Mutating a helical minibinder against a DUF6438 domain

The site poses a problem of mixed chemistry. A loop presents proline, cysteine and phenylalanine, which invite a nonpolar cover, while the strands beside it carry threonines, serines and charged side chains that need water or a polar partner. A binder has to serve both surfaces at once. The target is a DUF6438 domain-containing protein from Maricaulis, possibly just one domain of it, and the binder is a 74-residue helical minibinder.

Target sequence: MIRHSLSALLLAAGLSACAATSGPAAPDTYRAISVTETPCFGFCPAYTITVTPDDRYVLEARSHTQTQGRTTGALEAGSFARMTAVLEREDAASLPVSIDTQDGDTCPLWHTDAPGYELSIARVNGRQDVSWYRGCSGHPAIERLERISDELRAQYDYDTLIAVER

Starting binder: QSEQEEFEFMMEFMEEFFEENFEEYLEEGMTLQEFFEQFMEQYAEAGGNTVNERRIKRYFQQYAHKYMKKLAQQ

Computed backbone of the complex, before any changes:
């Protein structure tokens, strides 16, 4: 390819732009992102965490968490922007209001004794709430919700702040 | 008693139990299993039918999800 060196310069410029910034800025429409995970009969951490554009969190840790009670702190710079990027990539705005009812059209497969997952997205023009019972499977939105939950956890540092590990 | 009457009693008792106890349960750091055991004791004392514990436990967890959802919306 005659333009391999120019493509390498563009890649280097792209890498320089990424390295020179604290990450992509969050779209101005996002005010806050909250995740709630509910109890199960096993050892599921139950908590609510709210993250704001300043990369700060408020954690209400309820049970099976490293600590209990309300804590606040800072996340890695750019964490909120990366959370909004996950939501934009997965088209979170199109998620159903709920997939938490034992109903064959909504939840073709249903497993008992799983926790619930609540995603709350505060935007300048209103709030979107998505309720997912993790024992519900087979709904077309669930693969998106699984990716959203896993990737948001990485950004709000679930393993450090919430998970009970050795 | 009829199965319908037993079910209605269980659901009414469970709703009152959650309304009265859910916030304290969270504040005290109880496990859901401990909270369920407290419910079962009080339900039995009130004359509730405890034979189908698995069914009761399923509804109990649904109420726990409902009340956590309410808290998330504050």
């Amino acid at each position: 390819m005659i333009r391999h060196s120019l493509s390498a310069l563009l890649l280097a410029a792209g890498l320089s732009a990424c390295a020179a910034t604290s990450g992509p800025a969050a779209p101005d429409t996002y005010r806050a992102i909250s995740v709630t995970e509910t109890p199960c009969f096993g050892f599921c951490p139950a908590y609510t965490i709210t993250v704001t554009p300043d990369d700060r969190y408020v954690l209400e840790a309820r049970s099976h968490t490293q600590t209990q009670g309300r804590t606040t702190g800072a996340l890695e710079a750019g964490s909120f922007a990366r959370m909004t990027a996950v939501l934009e990539r997965e088209d979170a705005a199109s998620l159903p209001v709920s997939i938490d009812t034992q109903d064959g059209d909504t939840c073709p497969l249903w497993h008992t004794d799983a926790p619930g997952y609540e995603l709350s997205i505060a935007r300048v023009n209103g709030r979107q709430d998505v309720s997912w019972y993790r024992g519900c499977s087979g709904h077309p939105a669930i693969e998106r919700l699984e990716r959203i939950s896993d990737e948001l956890r990485a950004q709000y540092d679930y393993d450090t702040l919430i998970a009970v590990e050795r | 008693q009829s199965e319908q009457e037993e079910f209605e009693f269980m659901m009414e008792f469970m709703e009152e139990f959650f309304e009265e106890n859910f916030e304290e349960y969270l504040e005290e750091g109880m496990t859901l299993q401990e909270f369920f055991e407290q419910f079962m004791e009080q339900y039995a004392e009130a004359g509730g039918n405890t034979v189908n514990e698995r069914r009761i436990k399923r509804y109990f967890q649904q109420y726990a999800h409902k009340y956590m959802k309410k808290l998330a919306q504050q």

All structures and outcomes here are computational, with predictions standing in for assays. At each step a script mutates the template, meaning the best design so far, and the variant is compared with it.

At the start, binder helix 2 covers the target's P39, C40 and F41 loop, helix 3 runs from that loop across the strands, and helix 1 reaches target R62.

Binding-wise, the K69D, Q74D variant is predicted to be impaired. Binder K69, on helix 3, rests against target E118, while Q74 at the chain's end has no lasting contact. The variant has no reliable pose from which to read new contacts. Aspartate at 69 would put a negative charge beside a glutamate, a plausible cost, though the two mutations are not separated. Neither is kept.

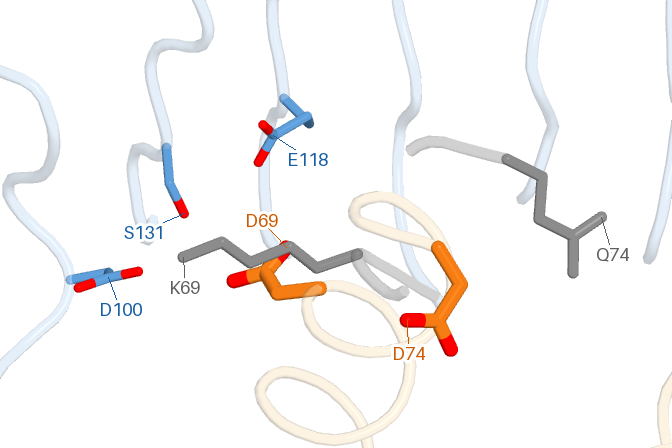
K69D and Q74D laid onto the earlier pose near target D100, E118 and S131, with old side chains gray, new ones orange and target residues blue. These views use one predicted model apiece and draw its polar contacts as dashes; a bond that most other predictions lack is treated as absent in the text.

Introduced into this binder, L32I with Q33H is a predicted setback for binding. On helix 2, L32 lies against target P39, C40 and F41, and Q33 also meets F41. Isoleucine branches closer to the backbone, and histidine replaces a flexible amide with a ring. Either might spoil the fit around the loop, but the variant's placement is too uncertain to tell. The template stands.

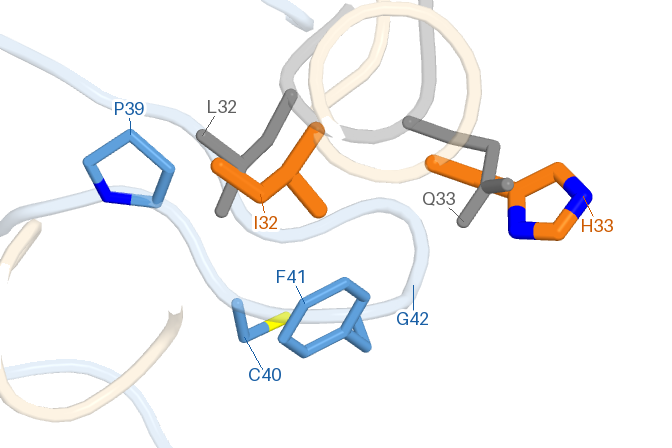
L32I and Q33H beside target P39, C40, F41 and G42.

Per the model, F60W probably lowers affinity for the target. Binder F60, on helix 3, only grazes target F41, and with tryptophan there the complex is no longer modelled with confidence. So light a contact explains little; the larger ring may disturb the binder's own packing. F60 stays.

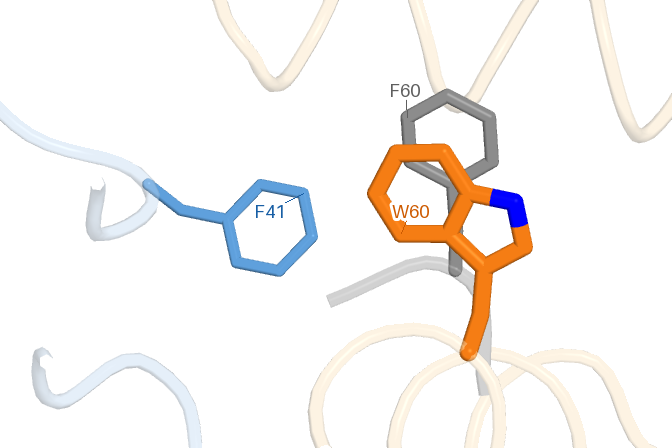
F60W near target F41.

Looked at H65S with L71K today. Predicted call: reduces binding. Binder H65, on helix 3, sits on target T38 and G116 and hydrogen-bonds to S131. L71, farther along, just brushes target R62. No dependable pose emerges. Serine may be too short to reach the strands, and lysine would bring a positive charge near an arginine, so either could be responsible. Both are dropped.

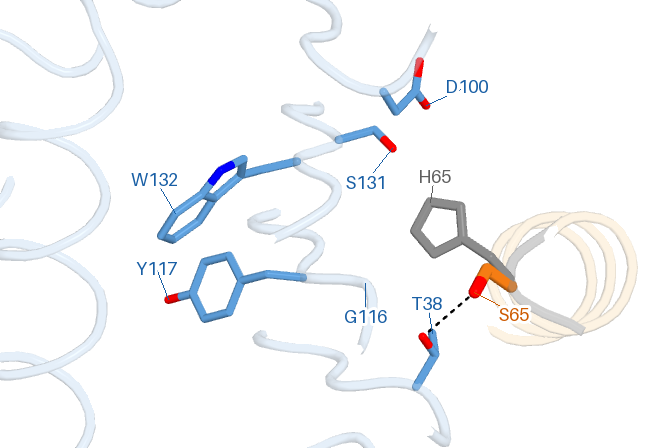
H65S among target T38, G116, S131 and W132.

Model output for L32M with L71K: impaired binding to the target. Methionine keeps binder position 32 nonpolar but trades leucine's branched shape against the P39 to F41 loop for a more flexible chain. The pose is unresolved, and with L71K present again, the loss cannot be assigned to methionine. The template is unchanged.

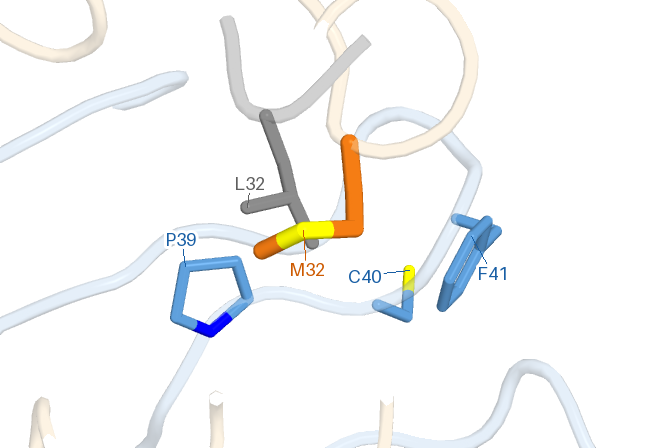
L32M beside target P39, C40 and F41.

Predicted binding after L32A with L71R is worse than that of the template. Alanine removes most of the side chain covering the target loop, and arginine places another cation near target R62. Both are plausible costs, with no trustworthy structure to decide between them. The binder keeps both leucines.

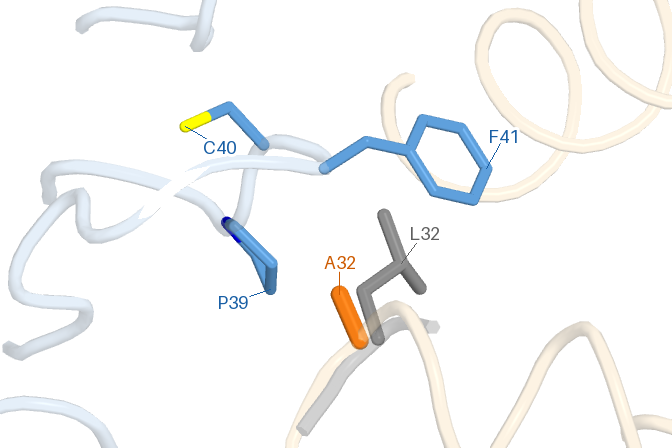
L32A laid onto the earlier pose, with target P39, C40 and F41.

Binding-wise, the L71Q variant is computed to be impaired, and it too lacks a convincing pose. The faint contact of binder L71 with target R62 does not account for this. Glutamine is neutral, so charge repulsion cannot be the whole story at this position; leucine may help hold the binder's helices together. Since losing it is enough to hurt, the earlier pairs that changed L71 say little about their other mutation. L71 stays.

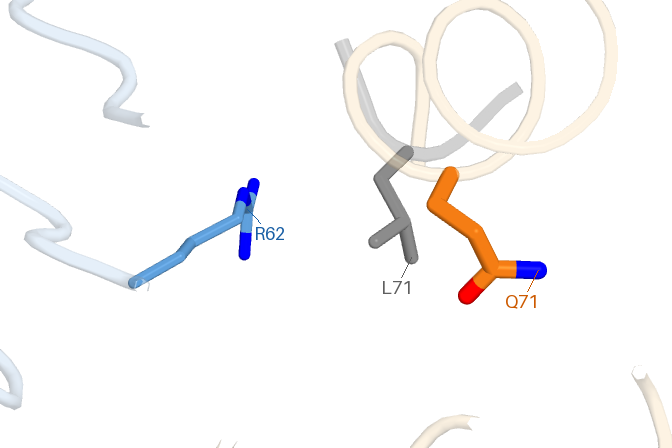
L71Q near target R62.

Introduced into this binder, L26P is a large predicted improvement for binding. Leucine at this helix 1 position leans on target R62, and proline does the same. The new contact appears far away, where binder Q61 on helix 3 gains a hydrogen bond to the backbone of target D113. Proline restricts the backbone and tends to interrupt helices, so it may reshape the end of helix 1 and let the whole binder seat better. That is an inference, since the local contact does not explain the gain. The L26P variant becomes the template.

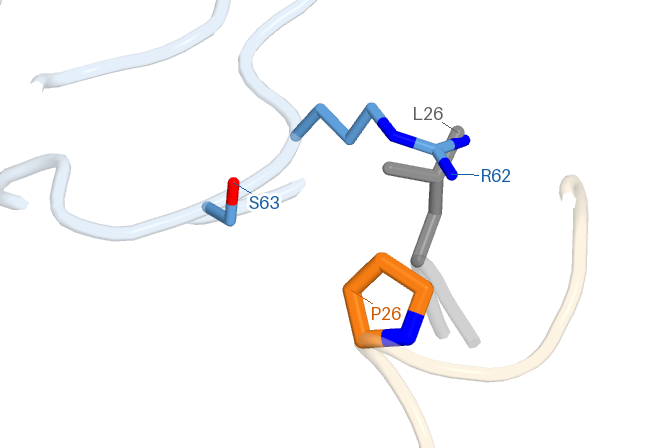
L26P near target R62 and S63, with the old binder laid onto the new pose.

Per the model, H65K with M68I probably lowers affinity for the target by a wide margin. In this template, binder M68 on helix 3 nestles among target T36, T38, P39, A46, Y47 and R62, while H65 retains its hydrogen bond to S131. The variant cannot be placed reliably. Shorter, stiffer isoleucine may fail to follow the surface as methionine does, and lysine may be a poor match for histidine's contacts. Neither is carried forward.

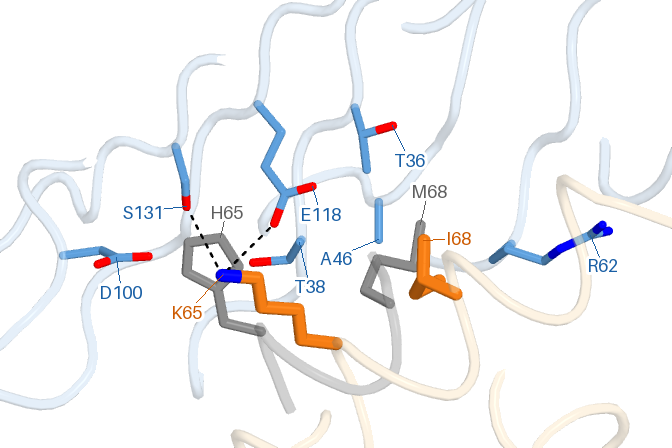
M68I and H65K with target T36, T38, A46, R62, E118 and S131.

Looked at Q62M with H65Q today. Predicted call: greatly enhances binding. Binder Q62, on helix 3, only skims target Q102 and W110, whereas methionine settles against T101 and Q102. At 65, glutamine keeps the contact with T38 and G116 but exchanges the S131 hydrogen bond for bonds to E118 and the backbone of W132. Binder R58 also comes to rest on target W110. A flexible amide that both donates and accepts seems suited to these polar strands, although this step alone cannot divide the credit. Both mutations join the template.

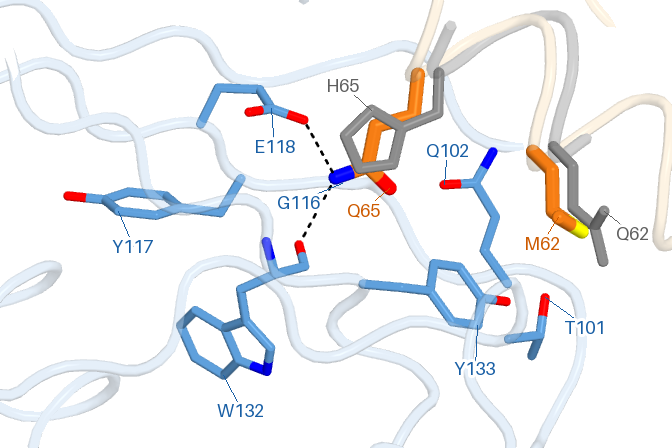
H65Q and Q62M with target T101, Q102, G116, E118 and W132.

Model output for R58V with K69E: severely impaired binding to the target. Binder R58, on helix 3, now stretches along target T101 and W110, and K69 still meets E118. There is no credible pose for the variant. Valine lacks arginine's reach, and glutamate would face a like charge. Both variants with an acid at 69 fare worse, which fits repulsion, but each has another mutation. The template holds.

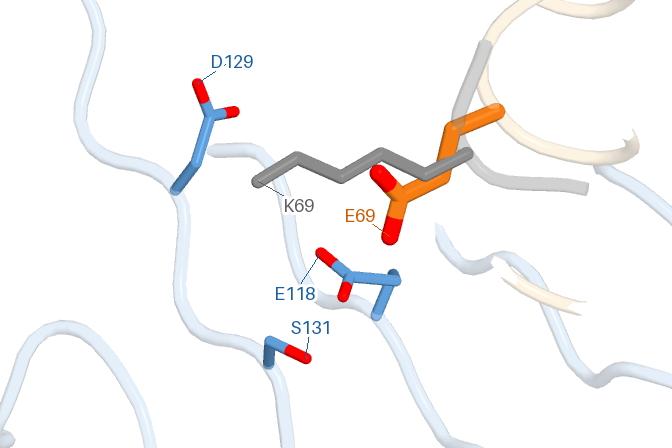
K69E near target E118, D129 and S131.

Predicted binding after Q61W with M62I is far worse than that of the template. Binder Q61 touches target F41 and hydrogen-bonds to the backbone of D113 and A114, while M62 rests on T101 and Q102. The variant's position on the target is uncertain. A bulky indole is unlikely to reproduce the amide's bonds, and isoleucine may not reach as far as methionine, though their shares are unknown. Both are discarded.

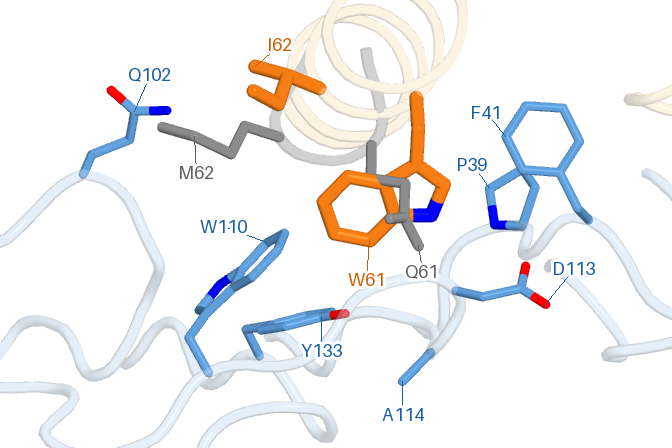
Q61W and M62I with target F41, Q102, W110, D113 and A114.

Binding-wise, the Q65H variant is predicted to be strongly impaired. This reversion keeps M62 and so isolates binder position 65. Histidine still lies on target T38 and G116, but the bonds to E118 and the W132 backbone vanish, and the old S131 bond does not return. Binder M62 also loses T101 and Q102, while A72 picks up target T36, suggesting that helix 3 shifts. Glutamine therefore matters in this template, and it may be what holds the methionine against the target. Q65 stays.

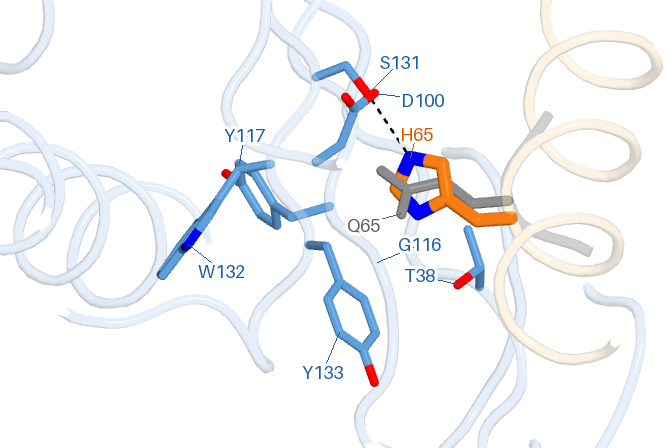
Q65H with target T38, G116, S131 and W132.

Introduced into this binder, M68T with L71D is a major predicted setback for binding, and leaves no firm pose. Threonine is small and polar, and would probably leave much of the target surface around T38, P39 and Y47 uncovered by binder position 68. Aspartate at 71 could in principle pair with target R62, but any such benefit falls short. Because replacing L71 already hurts in the starting design, M68T cannot take all the blame. Neither is kept.

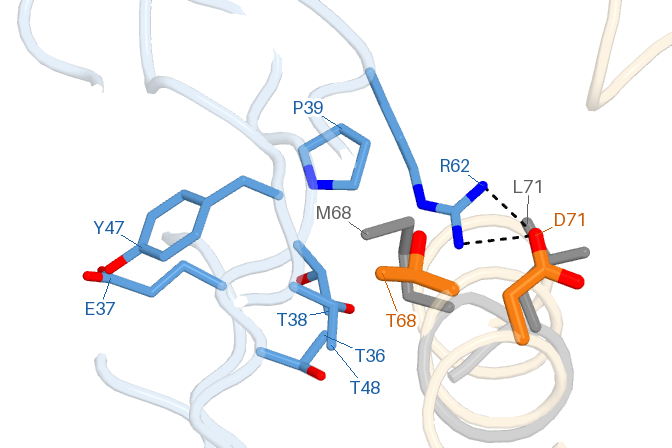
M68T and L71D with target T36, T38, P39, Y47 and R62.

Per the model, K57I with R58L probably lowers affinity for the target sharply. On helix 3, binder K57 lies along target F41 and R58 along T101 and W110. Long basic side chains can lay their carbon stems on aromatic rings while their charged tips stay solvated. The shorter nonpolar replacements may lose both reach and charge near target D113, but no well-defined pose is available to check this. The template keeps both residues.

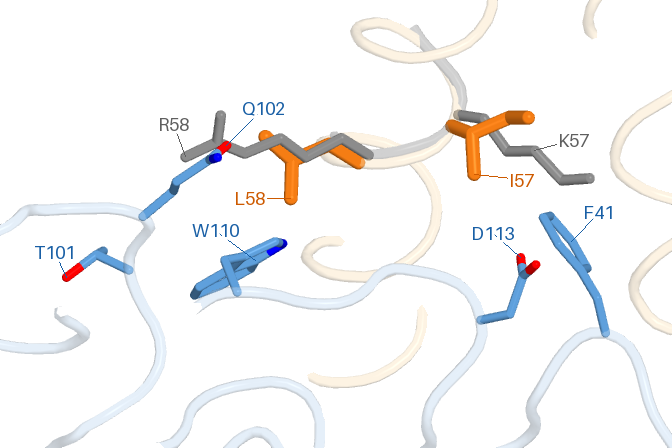
R58L and K57I with target F41, T101, W110 and D113.

Looked at Q73L today. Predicted call: reduces binding. Binder Q73, at the end of helix 3, is in marginal contact with target R127 and D129, and leucine only grazes R127. A nonpolar group may suit this charged edge poorly, although such faint contacts are a weak explanation. Q73 stays.

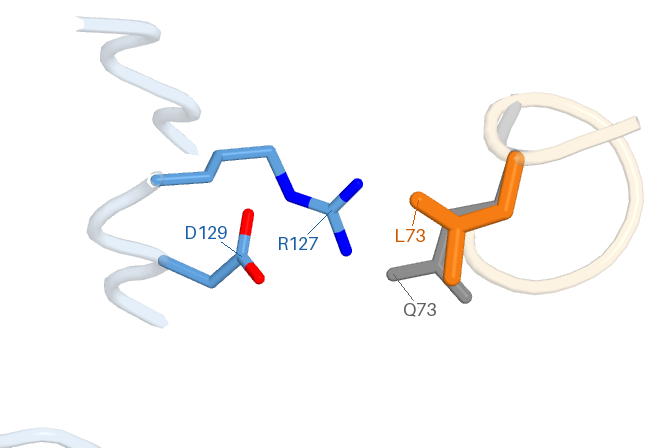
Q73L near target R127 and D129.

The best design overall carries L26P, Q62M and H65Q. It is predicted to bind far better than the starting binder, with a confidently modelled interface.

Final binder: QSEQEEFEFMMEFMEEFFEENFEEYPEEGMTLQEFFEQFMEQYAEAGGNTVNERRIKRYFQMYAQKYMKKLAQQ

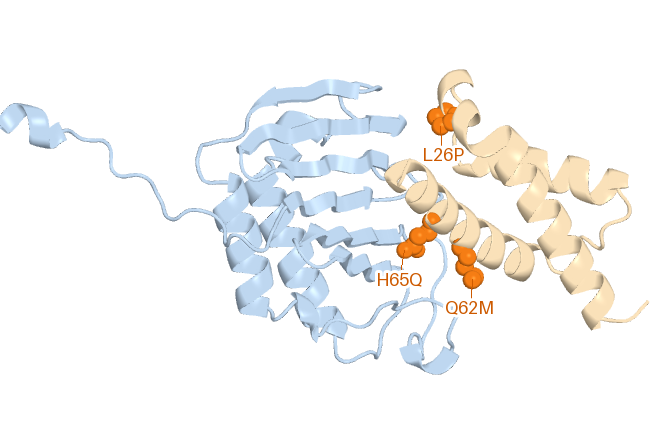
The final complex, with the target pale blue, the binder pale orange and side chains that differ from the start as orange spheres.

The predictions favor a binder that covers the target's P39 to F41 loop and bonds to the polar surface beside it. Binder L32, Q33, F36, K57 and Q61 surround F41, and flexible, nonpolar M68 spreads across the patch around T38, P39 and Y47. On helix 1, proline is favored at 26, where it joins F22 against target R62, with F22 adding a backbone hydrogen bond.

Along helix 3, the predictions favor long side chains: glutamine at 61 for the D113 and A114 backbone, glutamine at 65 for E118 and the W132 backbone, R58 and M62 for the T101, Q102 and W110 surface, and lysine at 69 beside E118. Single mutations argue against histidine at 65, tryptophan at 60, glutamine at 71 and leucine at 73, so even residues at the fringe deserve care. With less certainty, since the evidence comes from paired mutations, the predictions also disfavor acids at 69, charges at 71, a bulky ring at 61, replacing L32, and shorter, branched side chains at 57, 58, 62 and 68.